The target is a HAD domain-containing protein from an unclassified Nocardiopsis.

Target sequence: MRHPPYLLLDVDGVLNPFPGPSGSLPPRHRPHRVTYRGEPGIPLWLRPEHGTWITALRSTGLAHPVWATSWQADAHNAIGPRLGLAPMDHIDFDPDHPRTRHPHGYLWKRDTVATWAERRPLAWIDDDFTPLDHTWAKDRADSGAPTLLIQPDPYQGLQREHIDAVRTWAIAVLHQENEERRTGDVPRPRTAAPVHTAAHTPRLHGSR

Starting minibinder: KYKRYFFIAEYYFKQYGRNEEGLRFFVELLKEKGKSDKEIREILKYVLERTSNEKYREVLRKYLS

Co-folded model of the target and the binder:
């Protein structure tokens, strides 16, 4: 079995959408209290179906899920288990990096993700993509590194249609790789990029 | 040190969508944790001094005034 495409998952605005006015829970989400940054009792709301959907992609060999979130190790420790997800690694973002847009106007995560993923097939779910990120993804895909960006409405979070898009895309990517291997035309995808696990490094908001 | 509260405050400001509502829910969290009005103001001052987001600064200044 070849390595499945990466599936990068944000948390806030995706699995933990923005609540409605007055703090009301989003549809189908259940409230939880978790430890964040060493502080217990931080509220969030999770939809159990998200765990089921991600698990199905993983178990059928269509996705290798990885946390790409400012929650870093807290996503693994507090969020994944509540969704019934098997352990997932996370991308280690610089704790001192400001969580504002890159000075050139694109998502602050993008340079780290691009370096981390190298040329590997990549699906990425995040509510904060800019038009520049969509251009980057198109250029990356055109250069021969399959790339899919999925941008949920942050007030609804992850929906079935987003998972269906990932599934369809992943099937096509794997089919194309099989066709190319059978004909001998295409370099094999490189091994998975290293996954950073140093989530204990303090994060610093990039101000003042 | 209130460093972790800086990150938690920023979580609240982002998640609740409107800065004043996020601040209200963050203050409610601190009250639930037994923080006095004095300590809450100290935490919010710490956040104000460190956040780079001008919308958050505006909301914090209004509350602290």
């Amino acid at each position: 079995m070849r390595h499945p495409p990466y599936l990068l998952l944000d948390v806030d605005g995706v699995l933990n959408p923005f609540p409605g006015p007055s703090g009301s829970l989003p549809p189908r989400h259940r409230p939880h209290r978790v430890t964040y940054r060493g502080e217990p009792g931080i509220p969030l709301w999770l939809r159990p179906e998200h765990g089921t959907w991600i698990t199905a992609l993983r178990s059928t060999g269509l996705a290798h899920p990885v946390w790409a979130t400012s929650w870093q190790a807290d996503a693994h420790n507090a969020i994944g288990p509540r969704l019934g997800l098997a352990p997932m690694d996370h991308i280690d973002f610089d704790p001192d990096h400001p969580r504002t847009r890159h000075p050139h106007g694109y998502l602050w995560k993008r340079d780290t993700v691009a370096t981390w993923a190298e040329r590997r097939p990549l699906a990425w779910i995040d509510d904060d993509f800019t038009p520049l990120d969509h251009t980057w993804a198109k250029d990356r895909a055109d250069s021969g590194a399959p790339t899919l960006l999925i941008q949920p409405d942050p007030y609804q979070g992850l929906q079935r249609e987003h998972i269906d898009a990932v599934r369809t895309w992943a099937i096509a990517v794997l089919h194309q790789e099989n066709e190319e291997r059978r004909t001998g035309d295409v370099p094999r995808p490189r091994t998975a990029a290293p996954v950073h696990t140093a989530a204990h490094t303090p994060r610093l908001h990039g101000s003042r | 040190k209130y460093k972790r509260y800086f990150f938690i405050a920023e979580y609240y400001f982002k998640q609740y969508g409107r800065n004043e509502e996020g601040l209200r829910f963050f203050v409610e969290l601190l009250k639930e944790k037994g923080k006095s009005d004095k300590e809450i103001r100290e935490i919010l001052k710490y956040v104000l001094e460190r956040t780079s987001n001008e919308k958050y600064r505006e909301v914090l200044r209004k509350y602290l005034s």

All structures and effects here were computed, not measured, with each outcome drawn from a comparison of predicted interfaces.

The first mutant, E10R, was predicted to bind about as tightly as the starting design, which served as the template. In the binder's first helix, E10 had only grazed target R99. Arginine packed against that residue and hydrogen-bonded to the backbone of target H97, but also brought positive charge close to target R37 and R99. Attraction and repulsion may have cancelled, and the replacement was not kept.

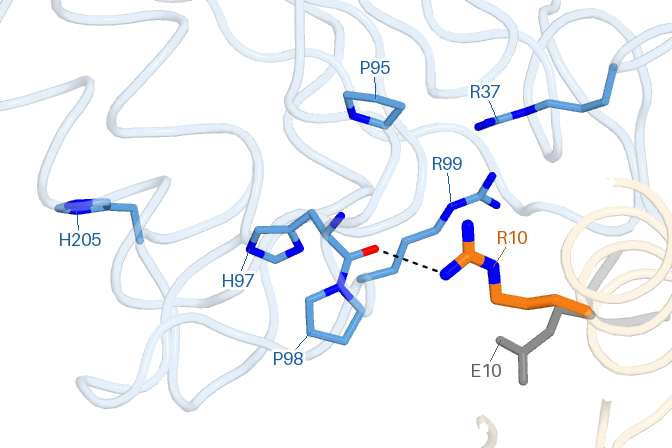
E10R near target R37, H97 and R99, with the old side chain in gray, the new one in orange and target residues in blue. In every panel, a dashed line is a polar contact in that particular model; only those that persist from model to model count as bonds in the text.

Y11T was predicted to diminish binding sharply. Binder Y11, in the same helix, had packed against target D12, I42 and W71 while hydrogen-bonding to N16 and the backbone of P43. Threonine instead packed against and hydrogen-bonded to target Y36, and the binder shifted. Binder R4 and K14 found new partners, but binder Q15 lost its hydrogen bonds to the target backbone. Threonine was probably too short to stand in for tyrosine's ring and distant hydroxyl.

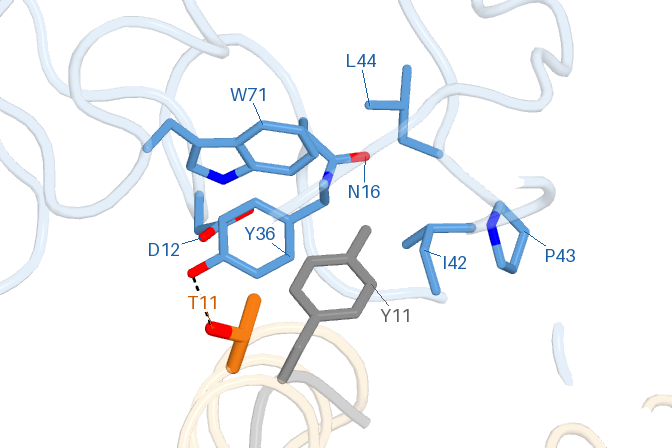
Y11T with target D12, N16, Y36, I42, P43 and W71.

The Y11F mutant was predicted to bind more weakly than the template. Phenylalanine preserved the packing on target D12, I42 and W71 and added Y36, but without a hydroxyl it could not hydrogen-bond to N16 or P43. New hydrogen bonds from binder Q15 to target N16 and binder R18 to target Y155 apparently did not compensate. Tyrosine stayed.

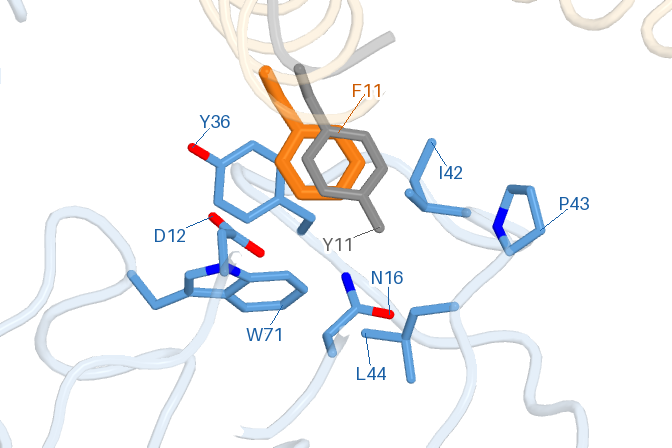
Y11F among target D12, N16, Y36, I42, P43 and W71.

Q15V was predicted to boost binding. Binder Q15, late in the first helix, had packed on target D12 and F18 and hydrogen-bonded to the backbone of N16 and P17. Valine gave up those bonds, kept the packing and added target W45, while binder K14 settled against target D12. A compact nonpolar side chain may have suited these aromatic neighbours better than a flexible amide. This mutant became the template.

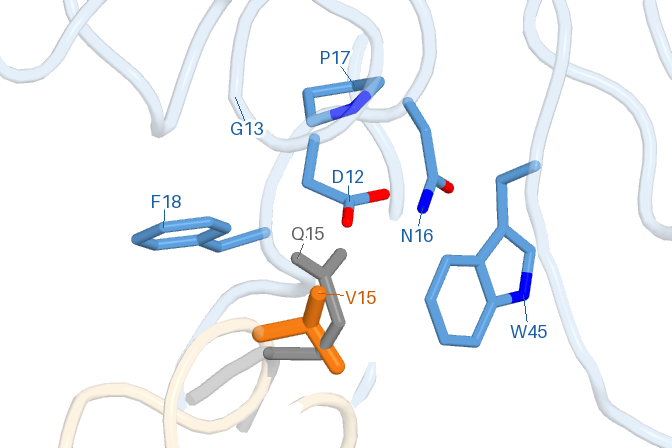
Q15V beside target D12, N16, P17, F18 and W45.

On the new template, Y11F was predicted to bind far more weakly. Both rings packed on target D12, Y36, I42 and W71, but only tyrosine hydrogen-bonded to N16 and the P43 backbone. With the packing partners unchanged, the comparison pointed to the hydroxyl as the missing piece.

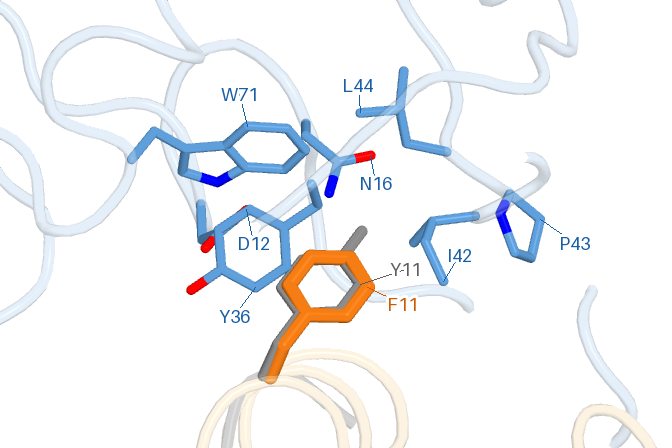
Y11F with target N16, P43 and nearby D12, Y36, I42 and W71.

Predicted binding was essentially unchanged by S52D. Binder S52, in a loop, had lain just within reach of target P98 and T100. Aspartate packed on the proline and hydrogen-bonded to the threonine, but these peripheral contacts seemed to add little, and serine was retained.

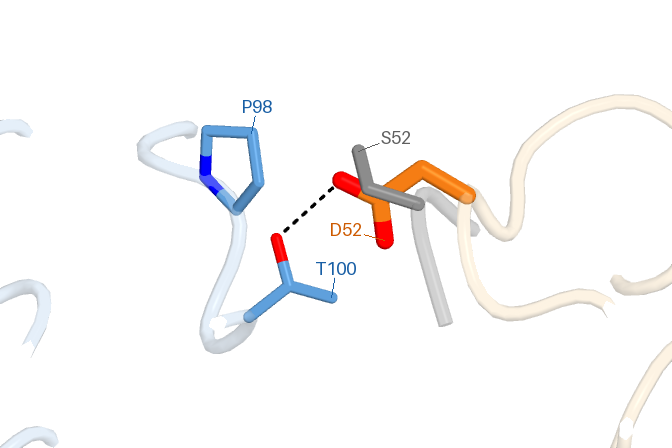
S52D next to target P98 and T100.

I8K was predicted to diminish binding greatly. Binder I8, a helical turn before Y11, had rested on target Y36, E39 and I42. The lysine mutant could not be placed on the target with confidence, so its contacts were unknown. A flexible, charged side chain was plausibly a poor substitute for isoleucine's hydrophobic packing, even with acidic E39 nearby.

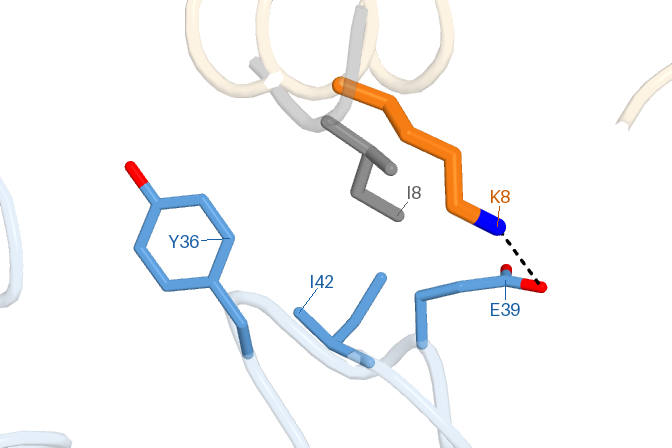
I8K with target Y36, E39 and I42.

With I8S, the binder was predicted to bind much more weakly, and this model also lacked a reliable binding position. Serine is small and polar, and offers little surface to cover target Y36, E39 and I42. Since it carries no charge, the result suggested that losing isoleucine's nonpolar bulk was damaging in itself.

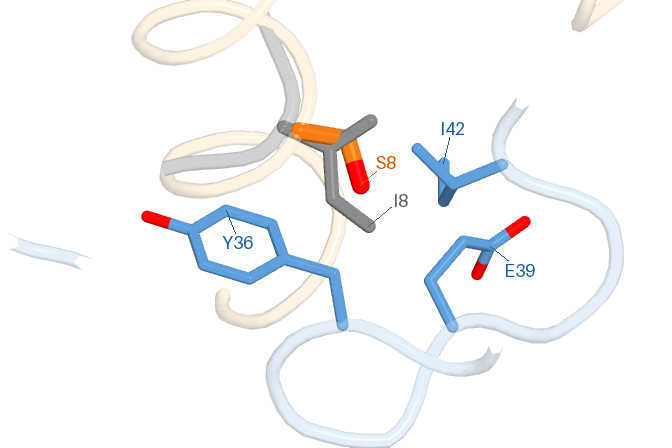
I8S with target Y36, E39 and I42.

R18A was predicted to bind more tightly. In the loop after the binder's first helix, neither the arginine nor the alanine touched the target consistently, so the contacts did not explain the gain. The replacement was carried forward, giving a template with Q15V+R18A.

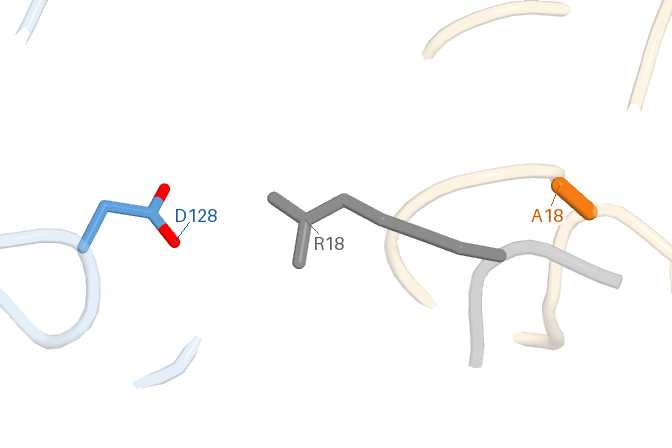
R18A shown with target D128.

In this background, Y11F was predicted to diminish binding. Phenylalanine held on to target D12, I42 and W71 and picked up Y36, but lost the hydrogen bonds to N16 and the P43 backbone. The size of the penalty had varied among templates, while its direction had not.

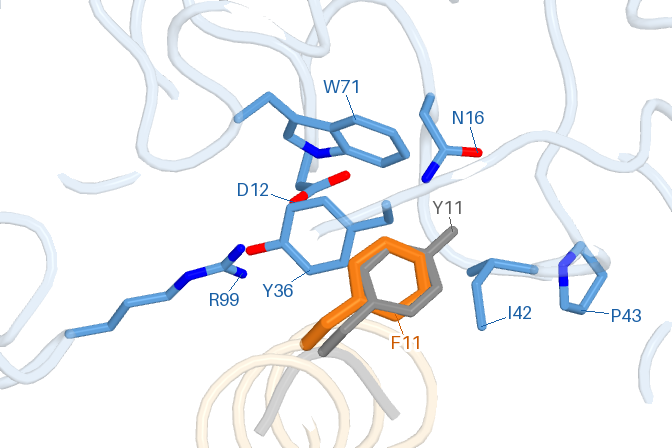
Y11F surrounded by target D12, N16, Y36, I42, P43 and W71.

Y12F left predicted binding about where it was. At this first-helix position, tyrosine and phenylalanine both packed on target P43, as aromatic rings often do against proline. Unlike its neighbour Y11, binder Y12 had made no hydrogen bond to the target, which probably explained why its hydroxyl was dispensable. The template was unchanged.

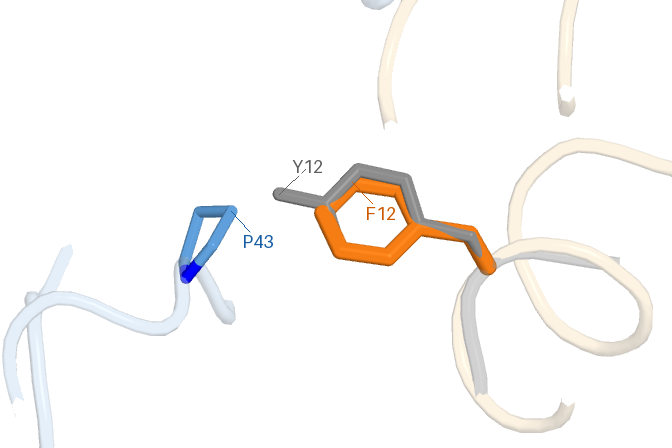
Y12F beside target P43.

The S52N mutant was predicted to bind much like the template and was not adopted. Serine had brushed target T100, and asparagine brushed both P98 and T100. As with aspartate, exchanging small polar residues in this binder loop seemed to matter little.

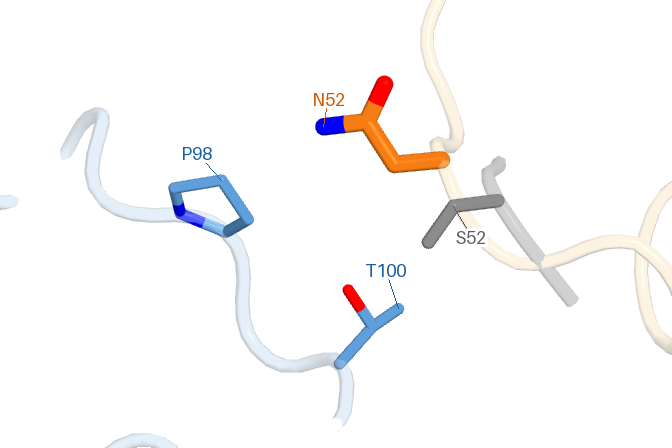
S52N near target P98 and T100.

L29F made no appreciable difference to predicted binding. In the binder's second helix, L29 had made only glancing contact with target R33, G41 and I42. The larger ring packed on target E39 and I42, and binder N53 came to rest on target T100. The contacts did not reveal why this extra packing brought no benefit, and leucine stayed.

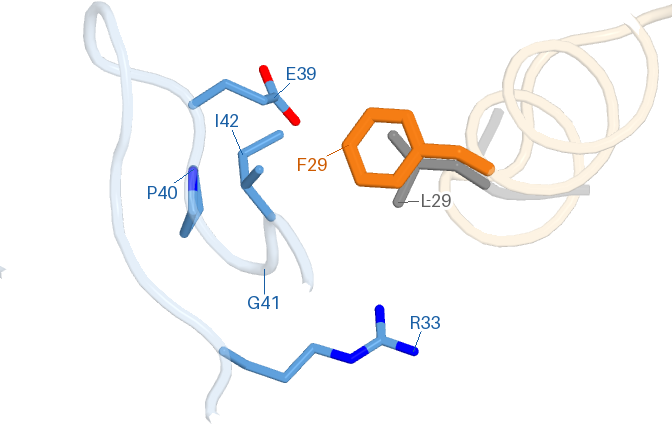
L29F with target R33, E39, G41 and I42.

E10Q was predicted neither to boost nor to diminish binding noticeably. Binder E10 had no persistent target partner in this template, whereas glutamine hydrogen-bonded to the backbone of target P98. Binder F7 also gained packing on target D96, and binder L29 on target I42. Negative, positive and neutral side chains had now performed alike here, suggesting a tolerant position, and glutamate remained.

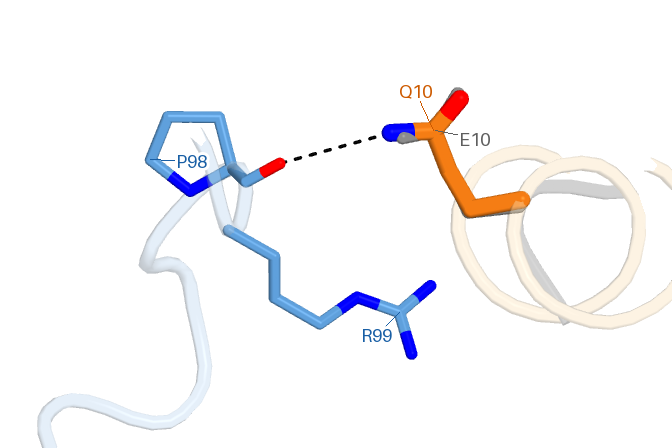
E10Q near target P98 and R99.

Made on the Q15V+R18A template, I8S was predicted to weaken binding severely. Isoleucine had packed on target E39 and I42, which serine scarcely reached. Salt bridges from binder K3 to target D96 and from binder K14 to target D127 and D128 also disappeared, although K14 paired with target D12 and binder N53 met target T100. These distant changes suggested that I8 helped seat the whole helix.

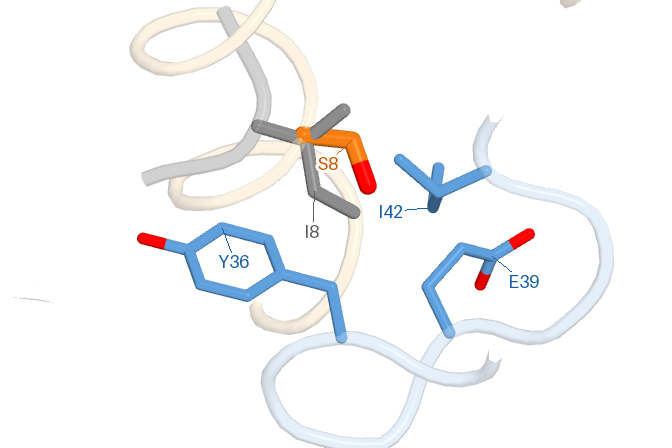
I8S with target Y36, E39 and I42.

For F25E, the prediction was little change in binding. Binder F25, in the second helix, had lain against target S22 and G23, while glutamate made no lasting contact. The ring's packing on this target loop apparently contributed little, though its removal offered no advantage and was not carried forward.

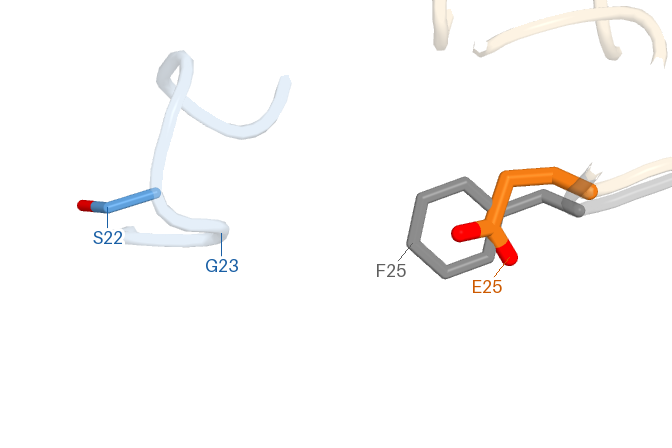
F25E beside target S22 and G23.

R4F was predicted to bind more weakly. Near the start of the first helix, binder R4 had packed on target E39, formed a salt bridge with it and hydrogen-bonded to the backbone of G38. Phenylalanine only skimmed target R37 and E39. Losing arginine's charge and hydrogen-bond donors was the likely cause.

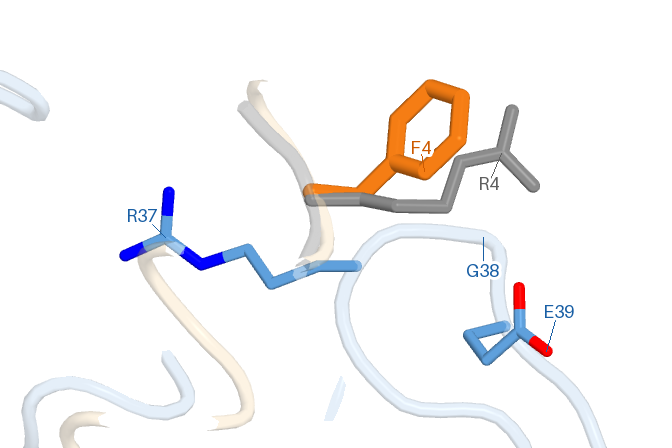
R4F near target R37, G38 and E39.

The best design overall was Q15V+R18A, which had a confidently modelled interface and was predicted to bind far more tightly than the start.

Its sequence: KYKRYFFIAEYYFKVYGANEEGLRFFVELLKEKGKSDKEIREILKYVLERTSNEKYREVLRKYLS

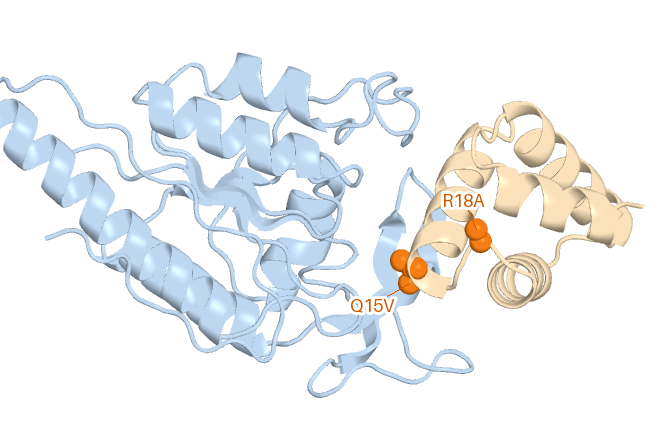
The final complex, with the target in pale blue, the binder in pale orange and the side chains that differ from the start as orange spheres.

The predictions favored an interface carried by the binder's first helix. They called for tyrosine at position 11, its ring against target D12, I42 and W71 and its hydroxyl available to N16 and the P43 backbone. Position 8 favored hydrophobic isoleucine over target E39 and I42, and position 4 favored arginine paired with target E39. At position 15, small nonpolar valine did better than glutamine, finishing against target D12, P19 and W45. Alanine was preferred at position 18 for reasons that remained unclear.

Binder positions 10, 12, 25, 29 and 52 tolerated the replacements tried. Other modelled contacts went untested, including binder Y16 on target P19 and W45, and salt bridges from binder K14 to target D127 and D128, binder E32 to target R33, and binder K33 to target E39. The predictions argued against removing the hydroxyl or ring of binder Y11, putting a small polar or charged residue in place of I8, or trading R4 for a nonpolar ring.